The target was an anti-sigma factor antagonist from Myxococcia, possibly a single domain of the protein: MLKHELTEQAGVVVLRVQEENLDALTVPEARLLVEQLVERGGIKVVFEMSAVKVIDSSGVAIIVSLFKRLRALGGAVRVAGVAGQPKDIFAMLRLDQALPIFPTADEALKGF

The starting design was a 66-residue minibinder: SELPNLSAEEFEERIRGATSPEQLRAIFRIFLYSEEPFDDESIERIVALYIRPMVRQIRRERRRRQ

Backbone model:
Amino acid sequence: MLKHELTEQAGVVVLRVQEENLDALTVPEARLLVEQLVERGGIKVVFEMSAVKVIDSSGVAIIVSLFKRLRALGGAVRVAGVAGQPKDIFAMLRLDQALPIFPTADEALKGF
Amino acid sequence: SELPNLSAEEFEERIRGATSPEQLRAIFRIFLYSEEPFDDESIERIVALYIRPMVRQIRRERRRRQ
Repeated sequence: MLKHELTEQAGVVVLRVQEENLDALTVPEARLLVEQLVERGGIKVVFEMSAVKVIDSSGVAIIVSLFKRLRALGGAVRVAGVAGQPKDIFAMLRLDQALPIFPTADEALKGF
Repeated sequence: SELPNLSAEEFEERIRGATSPEQLRAIFRIFLYSEEPFDDESIERIVALYIRPMVRQIRRERRRRQ
């Protein structure tokens, strides 16, 4: 089971991934969590990934899938805690210009 | 202005045909904001196609700077 923490503040769900790798081995369980979150009506989500040290294309794809799905439902995703290798990947792909990325979940919650 | 409503296959073709990192980024941005429904397998495939040439470009730039 994917290590994670779910909290809710003012109608915004904060999903904190507690795995060091967000990759093909961990993404299937992350996908199940995302499905459950959306099924329970979570349409504003902070995806907190400060514990993630390594991301691959599967990991990026789950974030993109969440972004597109929540946007289609009239909600949004904000990403928090992108550092190290994931930050390099996000910058290379210009995801830091396309997705709302914040240093911390607290910053991501402001005005959400 | 309105973004094109391309299918997953059309996005894949455009990504494969891109000749610069700038073209790749532009295509991916259009994909990201497209309202077309894509299943998770299509999204994963498109993201993988986008990442591969970008990783190669960064490795080339690192070698030139060192």

The site was largely helical. The target offered nonpolar side chains at V60, A61, V64, F67, M92, L93 and A98, along with serines S57, S58 and S65 and the positively charged R31, K68, R71 and R94. The binder's second helix and the following loop lay against target F67, K68 and R71, while its third helix ran from target R31 across A61 and V64 to M92.

All structures and changes in binding described here were computed, and none was checked by experiment. Each design was made by substituting binder residues in the best design so far, the incumbent, and was compared with it.

Design 1 carried R25G+L32E+E44I+I58V, and predicted affinity fell sharply. In the starting binder, R25 had hydrogen-bonded to the backbone of target M92, L32 had rested on target V64 and F67, E44 had hydrogen-bonded to target S58, and I58 had touched target M92. The variant could not be placed reliably, so its contacts were unknown. A charge at the nonpolar position 32 was a plausible cause, though not an isolated one.

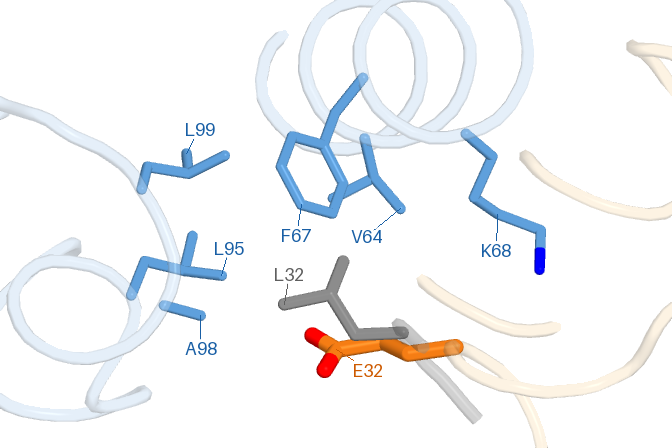
L32E is shown with target V64, F67 and K68, with the old side chain in gray, the new one in orange and target residues in blue. Here and below, any dashes link polar atoms that lie close in one sampled model; a bond that most other predictions lack is treated as absent in the text.

Design 2, I58R, came out ahead in the prediction. Like the isoleucine, the arginine lay against target M92, but it also formed a salt bridge with target D88. Arginine's hydrocarbon stem can cover a nonpolar neighbor while its charged tip reaches farther, which may explain the gain. This design became the incumbent.

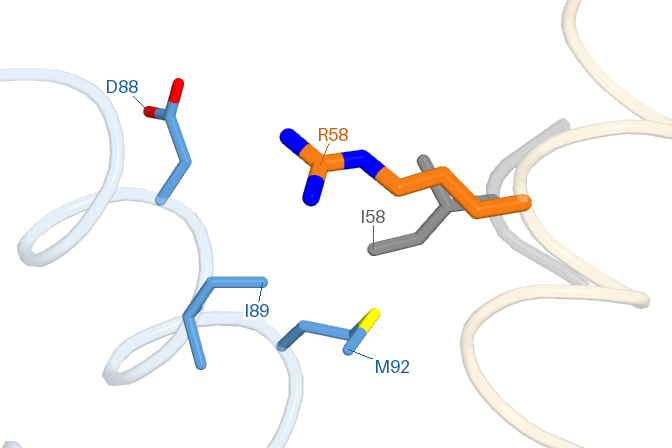
I58R is shown with target D88, I89 and M92.

Design 3 made the substitution Y33F, which was predicted to be neutral. At the end of the second helix, the binder gave up the tyrosine's hydrogen bond to the backbone of target A98. The phenylalanine packed against A98 instead and kept the contacts with target F67 and R71. The hydroxyl therefore seemed dispensable, but the substitution was not carried forward.

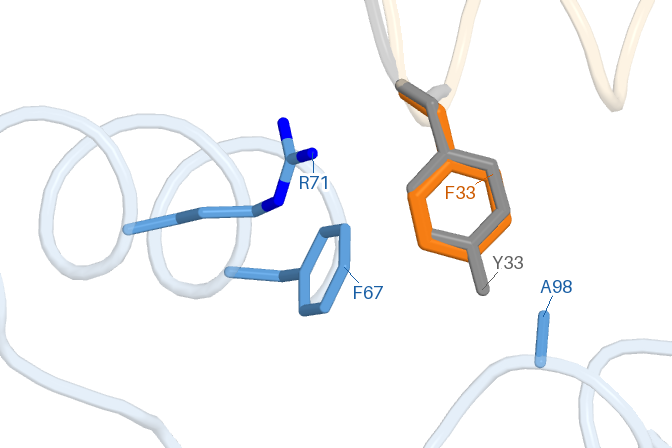
Y33F is shown with target F67, R71 and A98.

Design 4, R25F+F31L+D40E+I43L, ranked lower in the prediction. Binder F25 spread over target R94, Q97 and A98 but lacked the arginine's hydrogen bond, and L31 lost the ring's packing against target K68. In the third helix, E40 kept the salt bridge to target R31 but not the hydrogen bond to S65, while L43 shifted from target A61 and V64 toward K68. Even conservative exchanges had apparently loosened the fit.

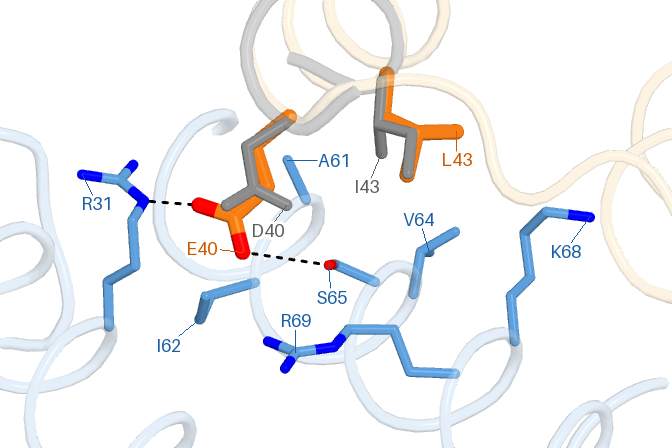
D40E and I43L are shown with target R31, A61, V64, S65 and K68.

With Y33W+S34M+E44A+V55I, design 5 left predicted affinity about level and was not kept. Binder W33 retained only the packing on target F67, M34 added a backbone hydrogen bond to target R71, and I55 met target M92 as the valine had. A44 lost the glutamate's hydrogen bond to target S58 and only grazed A61. That bond appeared expendable, unless the other substitutions compensated for it.

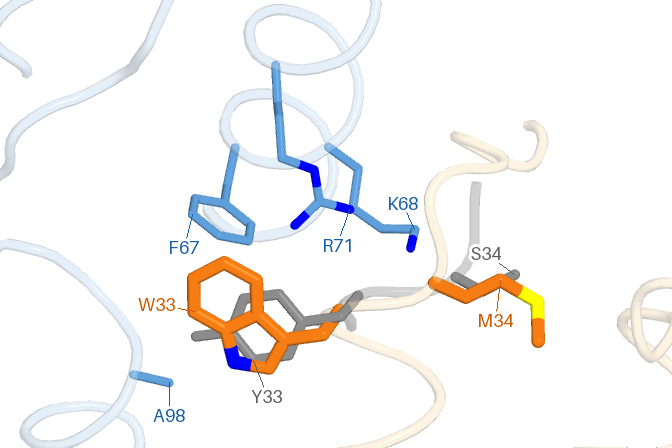
Y33W and S34M are shown with target F67, K68, R71 and A98.

Design 6 combined R29E+F31L+A48V+Y50E and was predicted to be severely damaging. Binder position 29 remained peripheral, L31 kept its contacts with target K68, and V48 gained packing on target S57. E50 lost the tyrosine's hydrogen bond to the backbone of target L93 and set a charge beside that leucine. Binder L32 and Y33 also left target F67. Either disturbance could have accounted for the fall.

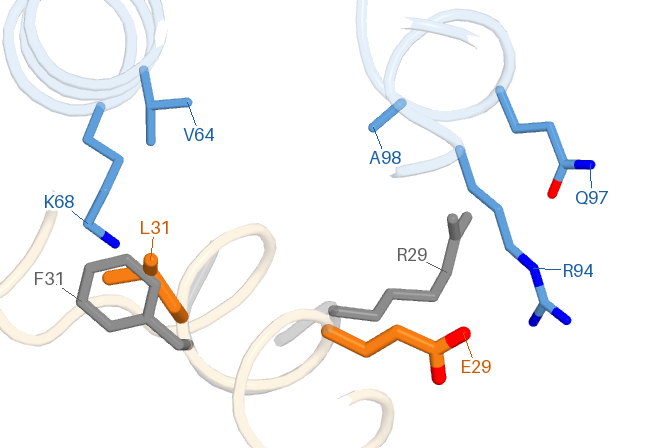
F31L and R29E are shown with target V64, K68, R94, Q97 and A98.

Design 7, Y33W alone, was predicted to be tolerated, with no gain. The tryptophan lost the hydrogen bond to target A98 but lay against F67 and R71, keeping the backbone bond to the latter. Tyrosine, phenylalanine and tryptophan thus seemed interchangeable here, perhaps because each could cover target F67. The incumbent stayed.

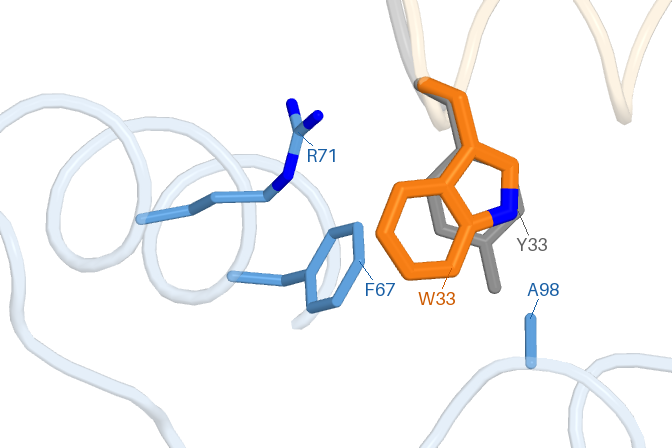
Y33W is shown with target F67, R71 and A98.

For design 8, R25H+Y33F+I43V+P53V, predicted affinity rose. Binder H25 packed against target L93 and R94 and hydrogen-bonded to R94, replacing an arginine that had put two positive charges close together. F33 covered target F67 and A98, and V43 kept the isoleucine's contacts with target A61, V64 and S65. Position 53 had no lasting contact before or after, although removing a proline may have steadied the third helix.

The binder's loop also engaged target K68 more closely, through S34, E36 and P37, while binder I51 lost target V60 and M54 lost target L93. The salt bridge from binder R58 was absent in this model. No single substitution could be credited, and all four joined I58R in the new incumbent.

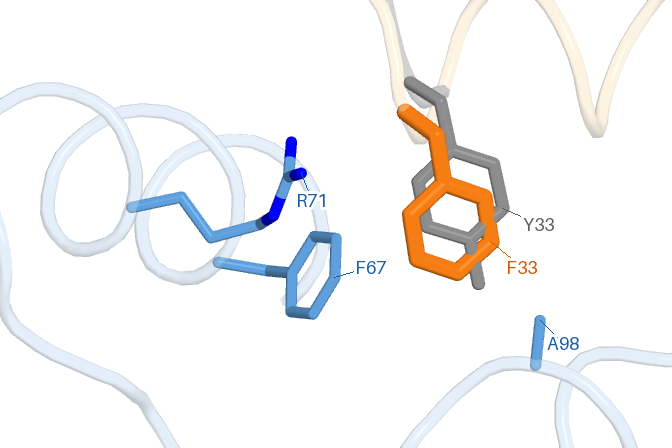
Y33F is shown with target F67, R71 and A98.

Design 9, F31L+F33L+P37N+I51L, came out behind in the prediction. Binder L51 touched target S57 and L93 just as the isoleucine had. However, L33 no longer packed on target F67 or A98, and positions 31, 37 and 38 all stopped packing on target K68. A lysine's long stem is a useful nonpolar surface, and uncovering it along with F67 probably contributed to the loss.

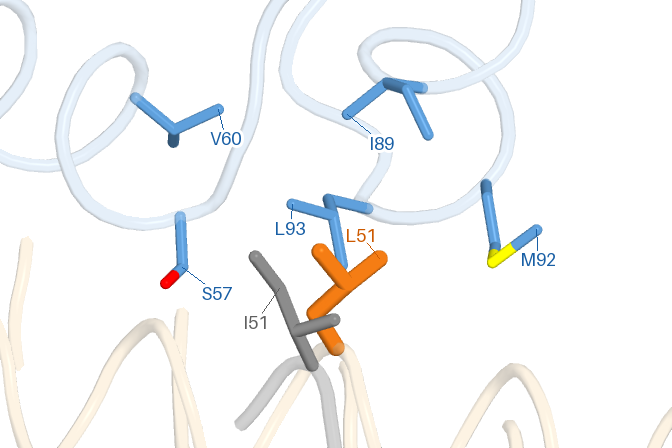
I51L is shown with target S57, V60, I89, M92 and L93.

Design 10 introduced L32H+F33Y+E35L+D40K and ranked far lower in the prediction. Binder H32 still met target V64 and F67, both H32 and Y33 hydrogen-bonded to the backbone of target A98, and L35 gained packing on target R71. K40 traded the aspartate's bonds to target R31 and S65 for a salt bridge with the target's own E35. The new contacts did not explain the result, but a polar ring on a nonpolar patch and a lysine beside target R31 were possible costs.

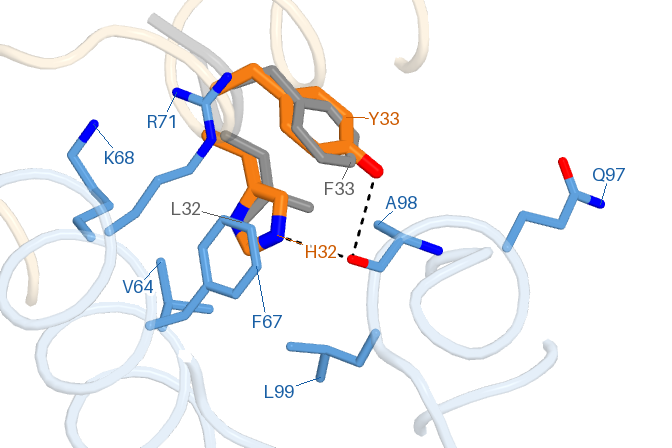
L32H and F33Y are shown with target V64, F67, K68, R71 and A98.

In design 11, M54L made no real difference to predicted affinity and was not adopted. The leucine packed against target M92 as the methionine had. Elsewhere, binder L32 gained target L95 and H25 lost its hydrogen bond to target R94. Either of these similarly sized nonpolar side chains seemed adequate at this point in the third helix.

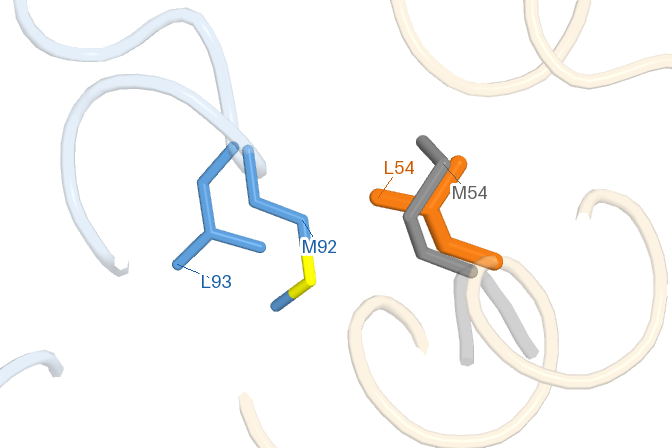
M54L is shown with target M92 and L93.

Design 12, R29I+L32F+S34A+R58L, ranked about level with the incumbent in the prediction and did not replace it. Binder F32 kept target V64 and F67 and extended to A98 and L99, suggesting room for a larger hydrophobic group. I29 remained peripheral, A34 lost the serine's side-chain bond to target K68, and L58 still covered target M92. Arginine at 58 was thus not essential in this combination.

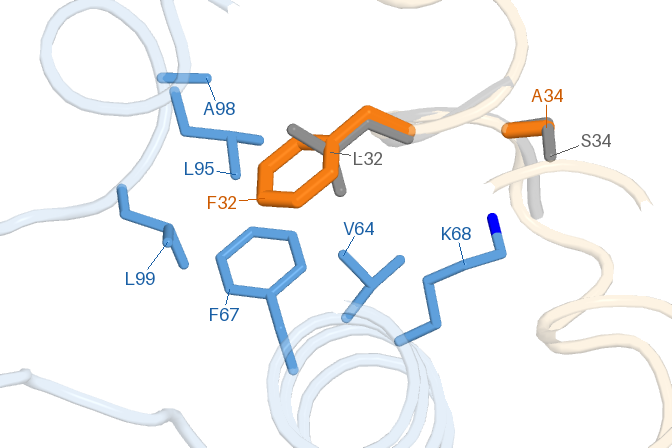
L32F and S34A are shown with target V64, F67, K68, A98 and L99.

Predicted affinity dropped steeply with F31A+E36N+V43P+I51V, design 13. Binder V51 kept its contacts with target S57 and L93, but A31 no longer packed on target K68 and N36 lost the backbone bond to it. P43 gave up target A61 and V64 and scarcely reached S65. Proline lacks the backbone hydrogen that helices use for bonding, so distortion of the third helix may have added to the lost packing.

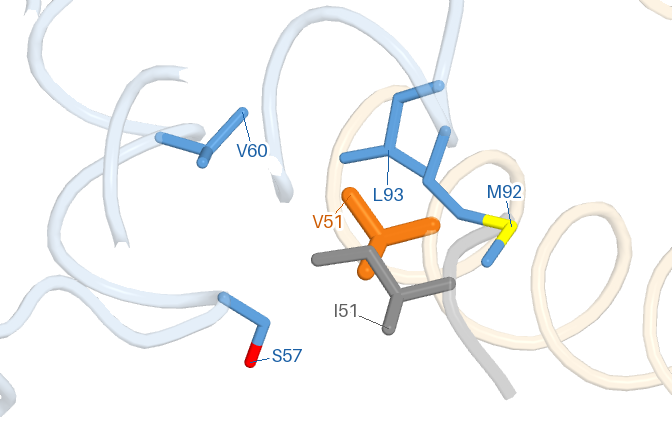
I51V is shown with target S57, V60, M92 and L93.

Design 14, the reversion H25R, was predicted to be neutral, and histidine was retained. The arginine gave up the histidine's hydrogen bond to target R94 and its packing on L93. It regained the bond to the backbone of target M92, at the price of a like charge near R94. These effects may have balanced, and R25H alone was unlikely to explain the gain in design 8.

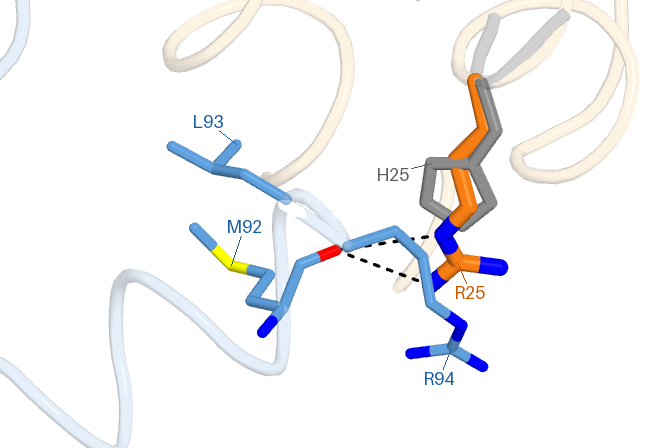
H25R is shown with target M92, L93 and R94.

Design 15 carried F28W+E36Q+F38E+E44W, a set predicted to be deleterious. Binder W28 moved from target V64 to L93 and L95. Q36 kept its backbone bond to target K68, but E38 lost the ring's packing there. W44 hydrogen-bonded to target S57 in place of the glutamate's bonds to R31 and S58, and binder L32 left target F67. The bulky rings may have pushed the binder out of its earlier fit.

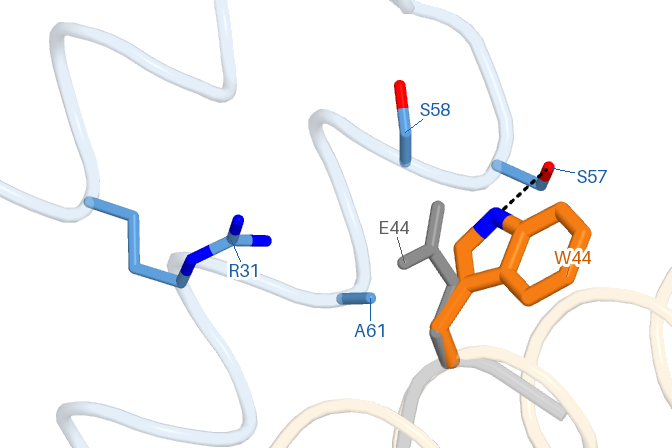
E44W is shown with target R31, S57, S58 and A61.

Design 16, E36D+V43F+E44R+M54L, fell far behind in the prediction. Binder R44 turned a salt bridge with target R31 into a likely repulsion and lost contact with target S58 and A61. F43 kept the valine's contacts and also reached target K68, while D36 lost its backbone bond to that lysine. L54 touched target M92 and L93 and had been tolerated alone, so charge reversal at 44 or crowding at 43 seemed the likelier cause.

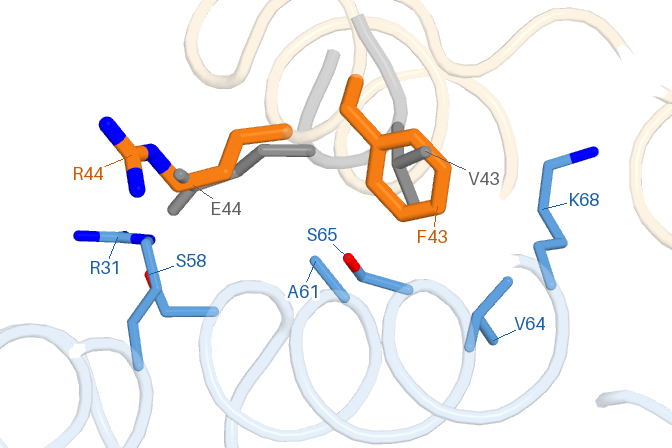
V43F and E44R are shown with target R31, S58, A61, V64, S65 and K68.

The reversion V43I, design 17, left predicted affinity essentially unchanged, and valine stayed. Both side chains branch close to the backbone, and both packed on target A61, V64 and S65. The extra contacts from binder S34, E36 and P37 to target K68 disappeared without evident cost. Neither those contacts nor I43V alone, then, seemed to account for the gain in design 8.

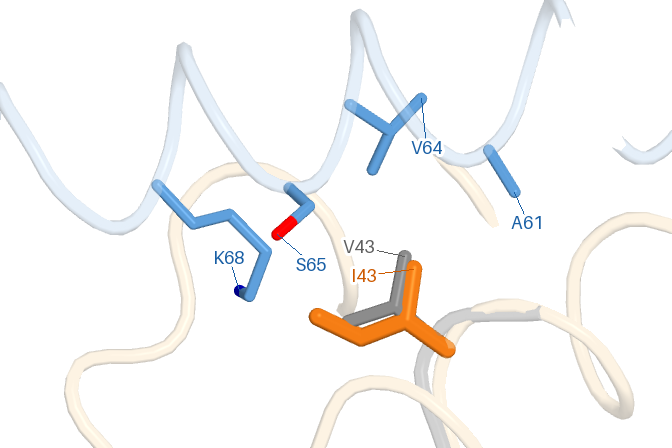
V43I is shown with target A61, V64, S65 and K68.

Design 18 made the substitution L32K, which was predicted to be strongly deleterious. The lysine abandoned target V64 and F67 and the backbone bond to K68, and instead hydrogen-bonded to target Q97 and the backbone of L93 and R94. Binder Y50 lost its own bond to target L93. The new polar contacts apparently could not repay the lost hydrophobic packing. This single substitution agreed with the poor predictions for designs bearing glutamate or histidine here, and with the tolerance of phenylalanine.

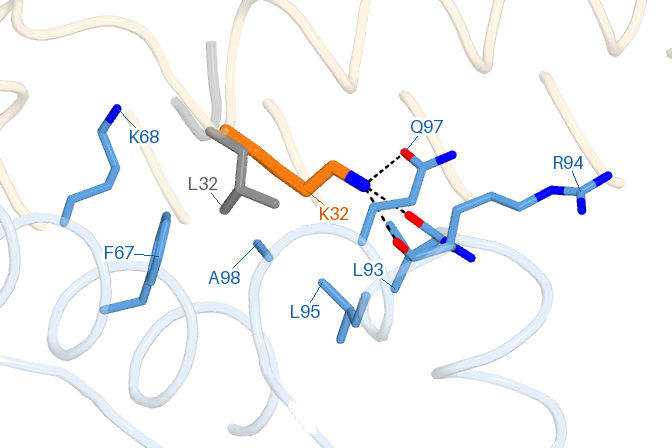
L32K is shown with target F67, K68, L93, R94 and Q97.

Design 19, F28V+S34E+D40L+V43L, ranked much lower in the prediction. Binder V28 no longer reached target V64, and L43 kept only target S65. L40 packed on target R31, A61 and I62 but could not form the aspartate's salt bridge or hydrogen bond. E34 exchanged a side-chain bond to target K68 for a backbone bond to R71, and binder L32 slipped off target F67. Thinner cover over target V64 and the loss of charge pairing plausibly both contributed.

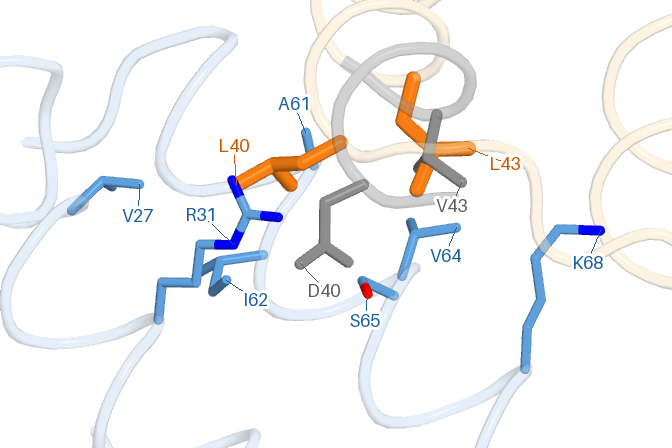
D40L and V43L are shown with target R31, A61, I62, V64, S65 and K68.

The best design overall was design 8, which carried R25H+Y33F+I43V+P53V+I58R relative to the start. It ranked far above the starting design in the prediction, and its interface was modelled with confidence. Its sequence was: SELPNLSAEEFEERIRGATSPEQLHAIFRIFLFSEEPFDDESVERIVALYIRVMVRQRRRERRRRQ

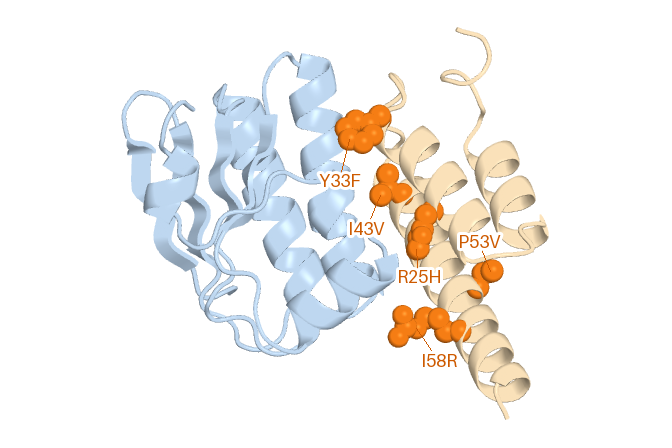
The final complex is shown with the target in pale blue, the binder in pale orange and the side chains that differ from the start as orange spheres.

Above all, the predictions favored a hydrophobic residue at binder position 32, against target V64 and F67: leucine, or possibly phenylalanine. They favored any of the three aromatic residues tried at 33, and valine or isoleucine at 43 over target A61, V64 and S65. Binder V47, never varied, and I51 extended this nonpolar face. Positions 54 and 55 covered target M92 with nonpolar side chains, and arginine at 58 was preferred to isoleucine when compared directly. Histidine and arginine served about equally at 25.

The evidence elsewhere came only from combined substitutions. It favored keeping the binder's rings at F28, F31, F38 and Y50, against target V64, K68 and L93, and acidic residues at 40 and 44 facing target R31, though alanine at 44 was tolerated. The features to avoid, by these predictions, were a charged or polar side chain at 32 and, less certainly, a positive charge at 40 or 44, a tryptophan at 44, and leucine, phenylalanine or proline at 43.